# Fitting an antibody to a Treponema helix-turn-helix protein

How can an antibody cover hydrophobic side chains while satisfying the backbone groups and charges around them? That is the problem posed by this site, built mostly from loops, on a helix-turn-helix domain-containing protein from Treponema.

Target sequence: MAVQFFSSDEIAERANVSRSAVLKWACNNDVGFLGKGVRKTYVFTEEDYERFLKRPKPGKRAKTVDNS

Starting antibody Fv: VH: EVQLVQSGAEVKKPGESLKISCKGSGYTSTNYLIGWVRQMPGKGLEWMGIIYTGNGATRYSPSFQGQVTISADKSITTAYLQWSSLKASDTAMYYCARNPEDDGFELAYWGQGTLVTVSS VL: DIVMTQTPLSSPVTLGQPASISCRSSQSLLNSEGNNILSWLQQRPGQPPRLLIYKASNRFSGVPDRFSGSGAGTDFTLKISRVEAEDVGVYYCMQSLQFPQTFGGGTKVEIK

The two are predicted to dock like this:
């Protein structure tokens, strides 16, 4: 079955969080991307989304500094 | 410089399968996105879908979902568009295009096109 | 889906005179970073499309400065300050903010 991808904006909408929260998590969690500099456009799979939903959240686990 | 070279024109009959290719060169980015665009004779551009070569993930326009398959072989920097059963209405020019070397989903670099003619 | 509407359908111009092409989107193309994710493409007769303008107003590499883009939100304009013979072709606007990405219907620029 073909794997579908989603943009950071689509993930933010689906999870009802800010795009900034999605980007901060993505940069530290091995999400595919476009770009060769510090600016990146992320390419999320459904598996990446599931990982995002299960991320440590503020106030529960403070060991990661990323917005997840 | 980024270049995309597509496979040659095809003349086919309804019901036949077809796989056309888009080979890239001149890339500085490790992973990239290849999109496919249809242009029916005398008509405008239609976005068909894209593939991310990092993991093979795709996104299709609803109009083309289930009608075509987009794939890639990163080892030879090549993307593919394929039909399992062509229809006369598939007669069109098909372009591949690639995202910018920076970030973004824009279609910045374009192949020369592959003309597909499907007639009985 | 975001619908892109271009006007005019055809723009016959005299060599050396300006041309102006309008594109309207059914919803805002402004992203959360303040960029309008709107591109302009040129398709010369018998040739593939070519990127001219991205993010509403930025010229792509190798594009002459007689091409300029402007606008924001839902209303965008491509201008050619002085039309040359090689500018004949069809111009498309395209949004890349949302999937599916969508094109305008095209505007034919021709020399009269």
């Amino acid at each position: 079955m073909a794997v579908q991808f989603f943009s950071s904006d689509e993930i933010a909408e689906r999870a009802n969080v800010s795009r900034s929260a999605v980007l901060k998590w993505a940069c530290n969690n091995d999400v595919g991307f476009l770009g060769k500099g510090v600016r990146k456009t992320y390419v999320f799979t459904e598996e990446d989304y599931e990982r995002f939903l299960k991320r440590p959240k503020p106030g529960k686990r403070a060991k990661t500094v990323d917005n997840s | 410089e980024v270049q995309l070279v597509q496979s040659g024109a095809e003349v086919k009959k309804p019901g036949e399968s077809l796989k056309i290719s888009c080979k890239g060169s001149g890339y500085t980015s490790t992973n990239y996105l290849i999109g496919w665009v249809r242009q029916m004779p005398g008509k405008g551009l239609e976005w068909m879908g894209i593939i991310y070569t990092g993991n093979g993930a795709t996104r299709y326009s609803p109009s083309f979902q289930g009608q075509v398959t987009i794939s890639a072989d990163k080892s030879i920097t090549t993307a593919y568009l394929q039909w399992s059963s062509l229809k006369a209405s598939d007669t069109a020019m098909y372009y591949c295009a690639r995202n910018p070397e920076d970030d973004g989903f824009e279609l910045a670099y374009w192949g020369q096109g592959t003309l597909v003619t499907v007639s009985s | 889906d975001i619908v892109m509407t271009q006007t005019p359908l055809s723009s016959p111009v005299t060599l050396g005179q300006p041309a102006s092409i309008s594109c309207r989107s059914s919803q805002s193309l402004l992203n959360s970073e303040g960029n309008n994710i709107l591109s302009w493409l040129q398709q010369r007769p018998g040739q593939p499309p070519r990127l001219l303008i991205y993010k509403a107003s930025n010229r792509f590499s190798g594009v002459p400065d007689r091409f300029s883009g402007s606008g924001a939100g839902t209303d965008f304009t491509l201008k050619i300050s002085r039309v040359e013979a090689e500018d004949v072709g069809v111009y498309y606007c395209m949004q890349s903010l949302q999937f599916p990405q969508t094109f305008g219907g095209g505007t034919k620029v021709e020399i009269k």

Numbering is sequential along each chain. However plausible they look, all structures and binding effects here are computed, not measured. Each mutant is made from and compared with the current lead, initially the starting Fv.

## The charged rim and CDR-H3

Light-chain E33 forms salt bridges with target R19 and R39, light-chain I37 has no stable contact, and heavy-chain E101 grazes target G35 and K36. What follows from light-chain E33D and I37A with heavy-chain E101S?

Predicted binding is essentially unchanged, so the current lead stays. The shorter aspartate reaches only R19, and heavy-chain D103 loses its hydrogen bond to target T41. A new bond from light-chain S32 to target D9 may compensate.

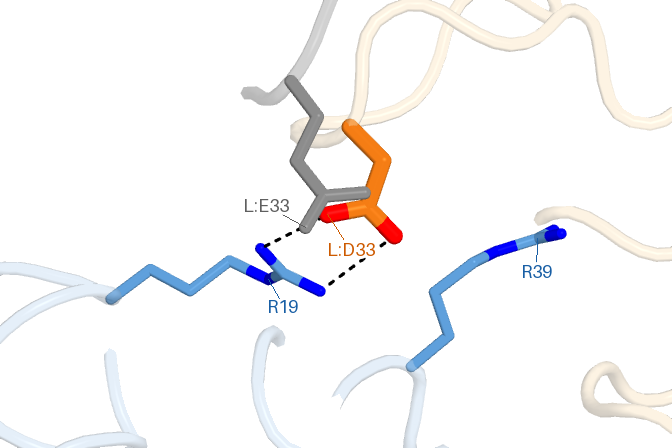
Light-chain E33D near target R19 and R39, with the old side chain gray, the new one orange and target residues blue. The close-ups each come from a single predicted structure, whose polar contacts are dashed; the description keeps to bonds found in a majority of the models.

Heavy-chain I50 touches target F5, heavy-chain D103 lies along target R39 to T41, and heavy-chain F105 meets target F5, S7, L34 and T41. How do I50V, D103Y and F105W fare?

Predicted binding is improved, and all three changes carry forward. Valine still touches F5, tyrosine gives up K40 and T41 but hydrogen-bonds to R39, and tryptophan adds target V43 to the old ring's partners. Fuller hydrophobic coverage is a plausible reason, though no change is isolated.

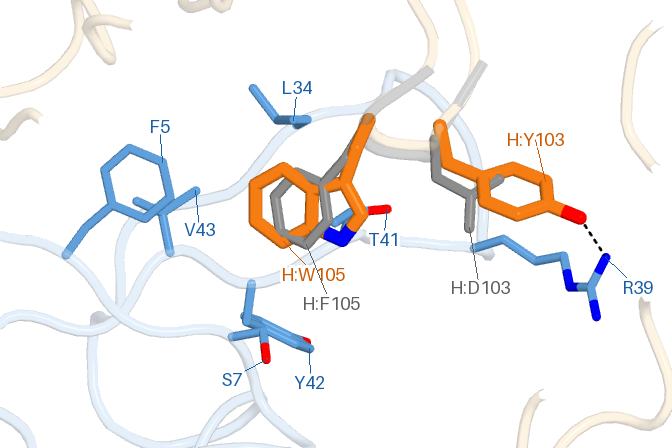
Heavy-chain F105W and D103Y among target F5, L34, R39, T41 and V43.

## Around target F33 and L34

Heavy-chain N99 rests against target L34, which heavy-chain Y32 only brushes. What happens with Y32W and N99L?

Predicted binding is sharply reduced, and the mutant is dropped. It has no reliable modelled placement, so contacts cannot explain the loss.

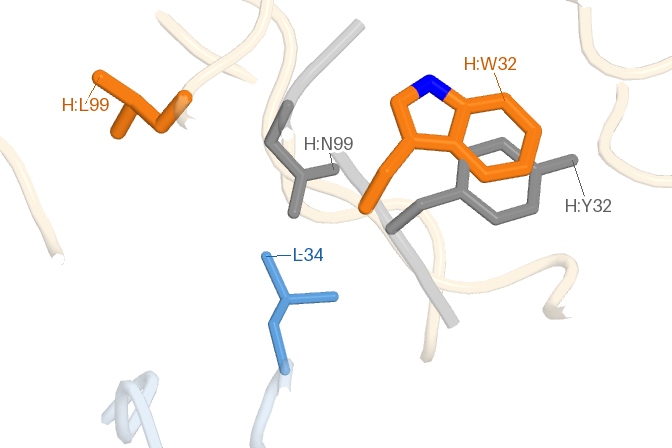
Heavy-chain N99L and Y32W beside target L34.

Heavy-chain Y52 covers target G32 to L34 and V43, hydrogen-bonding to the F33 backbone. Heavy-chain A57 touches target V3 and F5, while heavy-chain Y103 bonds to target R39. What do Y52P, A57K and Y103W do?

They greatly reduce predicted binding and are discarded. Proline touches only F5 and V43, lysine trades V3 for target Q4, and tryptophan meets R39 without bonding. Heavy-chain T58 also loses its backbone bond to F5, suggesting a disturbed CDR-H2 that new CDR-H1 contacts cannot offset.

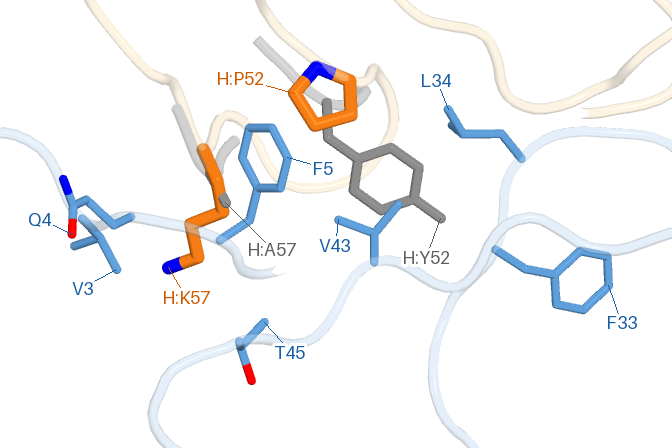
Heavy-chain Y52P and A57K with target V3, Q4, F5, F33 and V43.

Heavy-chain Y52 and N99 both contact target L34, and heavy-chain E101 skims target G35 and K36. What about Y52I, N99V and E101S?

The current lead stays, as predicted binding is strongly reduced. No dependable structure emerges. Isoleucine cannot supply tyrosine's side-chain hydrogen bond, but replacing N99 could matter just as much.

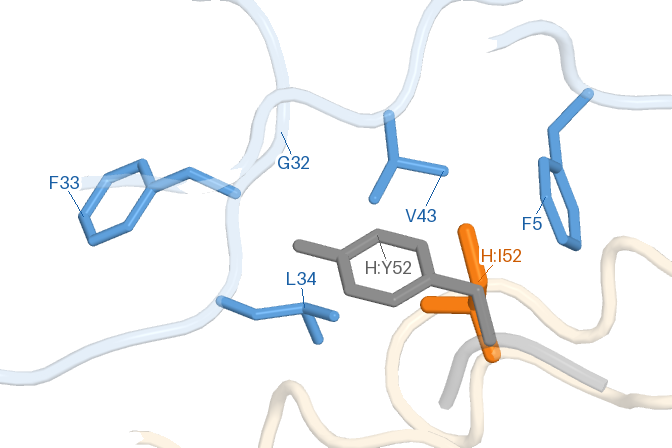
Heavy-chain Y52I, laid onto the earlier design's pose, near target G32, F33, L34 and V43.

Heavy-chain N31 lightly touches target F33 and L34, heavy-chain G54 has no lasting partner, and heavy-chain G56 grazes target V3. How do N31M, G54H and G56N perform?

Together they improve predicted binding, giving a new lead. Methionine settles against target G32 and F33, while the histidine and asparagine gain no firm contact. A hydrogen bond from heavy-chain T28 to target K36 disappears. Methionine's flexible, nonpolar chain may explain the gain, although replacing glycines could also steady CDR-H2.

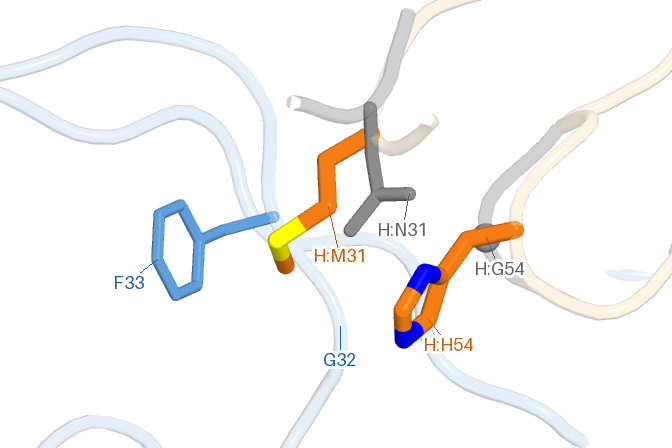
Heavy-chain N31M and G54H with target G32 and F33.

Heavy-chain N55 just reaches target T45, and heavy-chain N99 still adjoins target L34. What comes of N55H and N99I?

Predicted binding is reduced by a wide margin, with no trustworthy pose, and neither change is kept. Leucine, valine and isoleucine at position 99 have now all accompanied large losses. The polar asparagine may support CDR-H3's shape, though it is never changed alone.

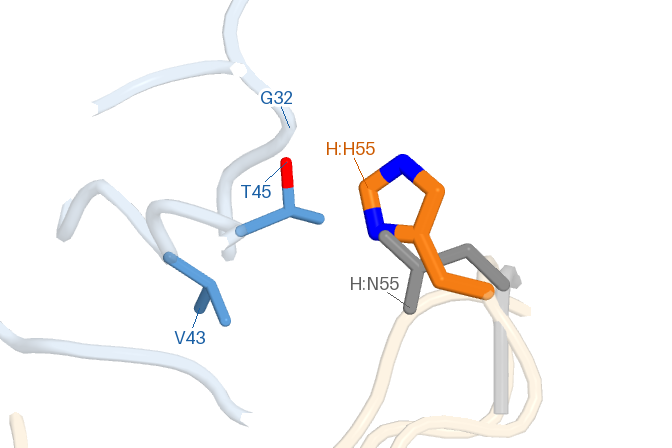
Heavy-chain N55H near target G32, V43 and T45.

## The target's N-terminal segment

Heavy-chain A57 nestles against target V3 and F5, and heavy-chain T58 pairs with both through backbone hydrogen bonds. What is the effect of A57F and T58Q?

A large reduction in predicted binding rules this mutant out. Phenylalanine adds contact with target T45 and glutamine with target A2, but the backbone bond to F5 is gone. Extra bulk probably pushes the backbones out of alignment.

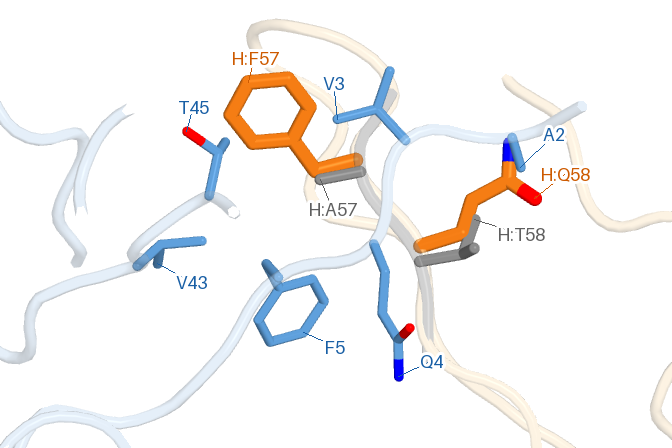
Heavy-chain A57F and T58Q alongside target A2, V3, F5 and T45.

## Target R19 and the L34–T41 loop

Heavy-chain N56 brushes target V3, heavy-chain Y103 bonds to target R39, and light-chain E33 pairs with target R19. How does a mutant with heavy-chain N56G and Y103T plus light-chain E33K compare?

Its predicted binding is reduced, and it is set aside. Threonine touches target R39 and K40 without bonding, and heavy-chain G104 loses its backbone bond to target T41. Lysine replaces a salt bridge with like charges near R19, a likely contributor.

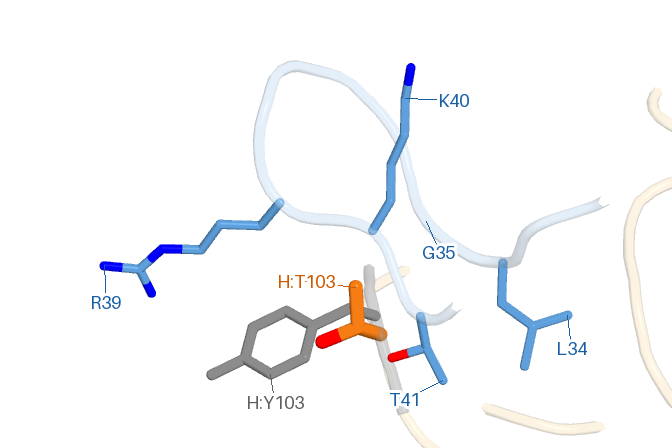
Heavy-chain Y103T beside target R39, K40 and T41.

Suppose heavy-chain Y103T, again removing the tyrosine at target R39, comes with heavy-chain T58H and light-chain N35F. T58 pairs with the target backbone at V3 and F5, and N35 skims R39. What then?

Predicted binding is about the same, leaving the current lead in place. Histidine preserves the backbone pairing, and phenylalanine stays peripheral. The new threonine hydrogen-bonds to target L34 and T41, and light-chain E33 gains a salt bridge to R39. Tyrosine thus seems replaceable when other polar contacts compensate.

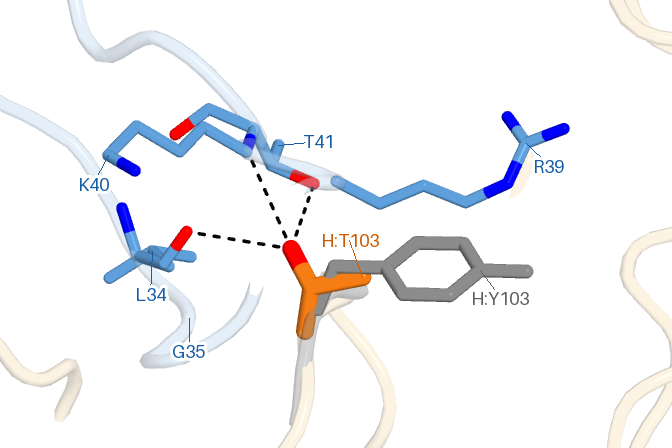
Heavy-chain Y103T with target L34, R39 and T41.

Heavy-chain Y32 makes glancing contact with target L34, and light-chain I37 has no regular target partner. What do Y32L and I37A bring?

They bring improved predicted binding, and both are adopted. Neither gains contacts itself, but heavy-chain E101 now lies against target K36 with a backbone hydrogen bond, and light-chain S32 bonds to target D9. Smaller side chains may let neighbouring loops settle. The D9 bond also appeared in the earlier I37A mutant, without a net gain.

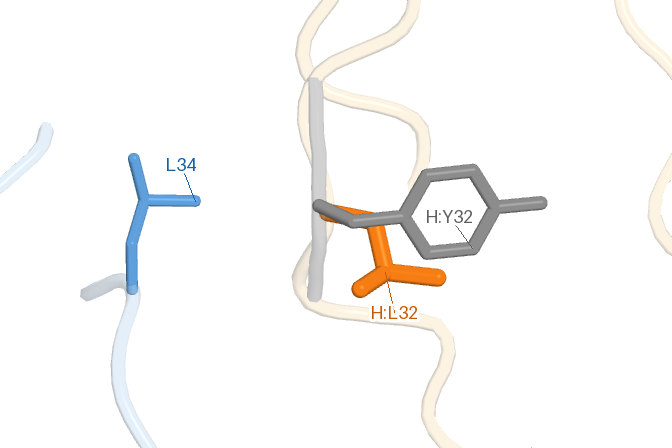
Heavy-chain Y32L next to target L34.

Heavy-chain Y103 holds target R39, heavy-chain W105 spans target F5, S7, L34, T41 and V43, and light-chain E33 bridges to target R19. What results from Y103T, W105F and E33N?

Predicted binding is reduced, so none is retained. Phenylalanine misses F5 and V43, threonine makes no bond to R39, and asparagine offers R19 a hydrogen bond without an opposing charge. Heavy-chain E101 also releases target K36. Thinner packing and weaker charge pairing may both contribute.

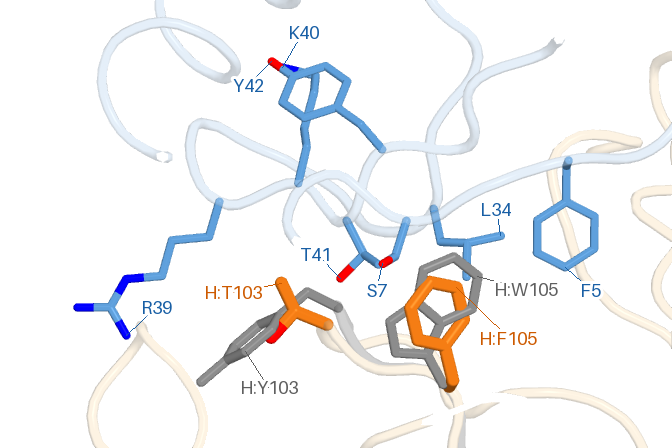
Heavy-chain W105F and Y103T among target F5, L34, R39 and T41.

## Across target F5 and T41

Heavy-chain A57 touches target V3 and F5, light-chain F99 also meets F5, and the heavy-chain G104 backbone bonds to target T41. How do heavy-chain A57I and G104S with light-chain F99S fare?

Predicted binding is severely reduced, and the current lead stands. Without a credible pose the cause is uncertain: crowding at either small residue and loss of the aromatic ring are all candidates.

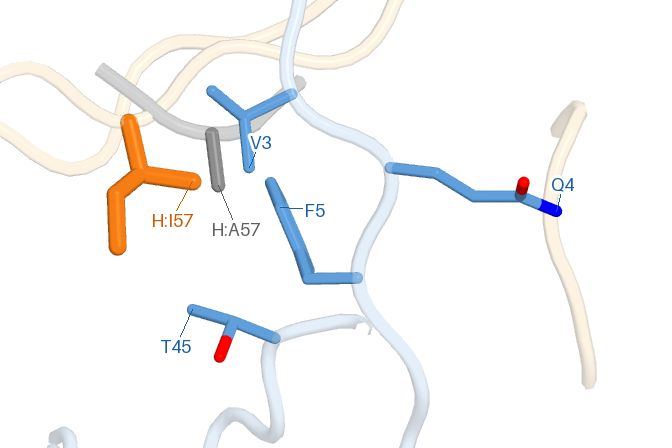
Heavy-chain A57I near target V3, Q4, F5 and T45.

Heavy-chain M31 covers target G32 and F33, heavy-chain Y103 bonds to target R39, and heavy-chain W105 reaches across target F5, L34 and V43. What if M31N, Y103D and W105F restore the starting residues?

The reversions reduce predicted binding greatly and are rejected. Asparagine only grazes L34, aspartate touches R39 without bonding, and phenylalanine again loses F5 and V43. Light-chain E33 gains a salt bridge to R39, but the larger side chains' combined coverage apparently matters more.

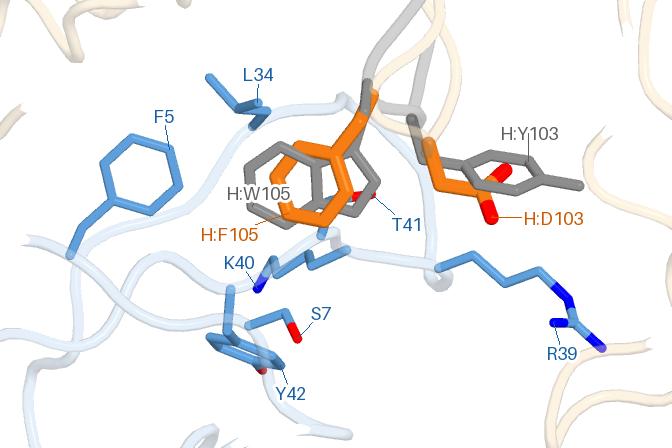
Heavy-chain W105F and Y103D with target F5, L34, R39 and T41.

Heavy-chain R59 lies along target Q4 and F5, bonds to the F5 backbone and forms a salt bridge with target E10. Heavy-chain G104 bonds to target T41. What follows from R59W and G104H?

Predicted binding is steeply reduced, and the changes are dropped. No placement is convincing, but tryptophan cannot replace arginine's charge, and histidine may not fit where glycine does.

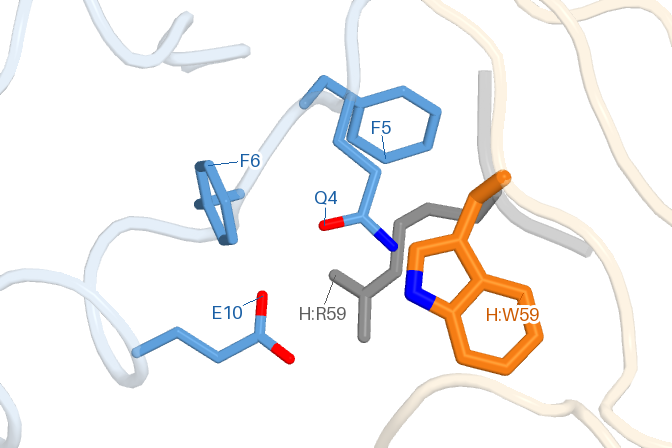
Heavy-chain R59W, laid onto the earlier design's pose, near target Q4, F5 and E10.

## The whole interface

The best design carries heavy-chain N31M, Y32L, I50V, G54H, G56N, D103Y and F105W, plus light-chain I37A. Its predicted binding is greatly improved over the start, and its interface is modelled with confidence.

Final sequences: VH: EVQLVQSGAEVKKPGESLKISCKGSGYTSTMLLIGWVRQMPGKGLEWMGVIYTHNNATRYSPSFQGQVTISADKSITTAYLQWSSLKASDTAMYYCARNPEDYGWELAYWGQGTLVTVSS VL: DIVMTQTPLSSPVTLGQPASISCRSSQSLLNSEGNNALSWLQQRPGQPPRLLIYKASNRFSGVPDRFSGSGAGTDFTLKISRVEAEDVGVYYCMQSLQFPQTFGGGTKVEIK

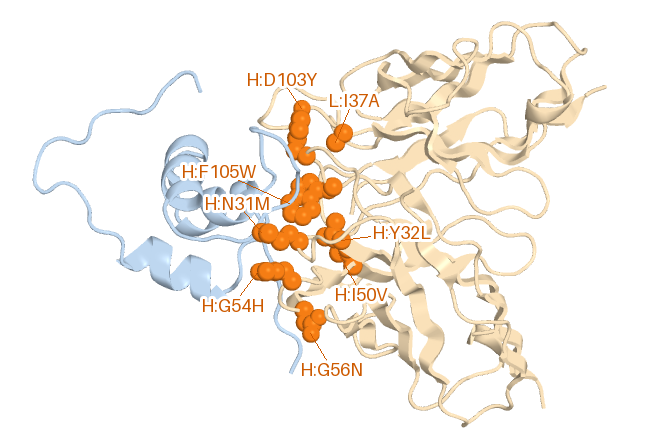
The final complex, with the target pale blue, the binder pale orange and side chains that differ from the start as orange spheres.

The predictions favor broad nonpolar coverage of target F5, F33, L34 and V43, supplied by heavy-chain M31, L33, V50, Y52 and W105 and light-chain F99. They also favor hydrogen bonds to the target backbone, particularly the pairing at heavy-chain position 58, which threonine or histidine can maintain. Around the rim, they favor complementary polar partners: heavy-chain R59 for target E10, heavy-chain E101 for target K36, an acid at light-chain 33 for target R19, and a hydrogen-bonding side chain at heavy-chain 103.

Because the changes come in groups, the cautions are inferences. The predictions favor keeping heavy-chain A57 and G104 small, and avoiding hydrophobic replacements for heavy-chain N99, a smaller ring at heavy-chain 105, or the loss of heavy-chain Y52 or R59.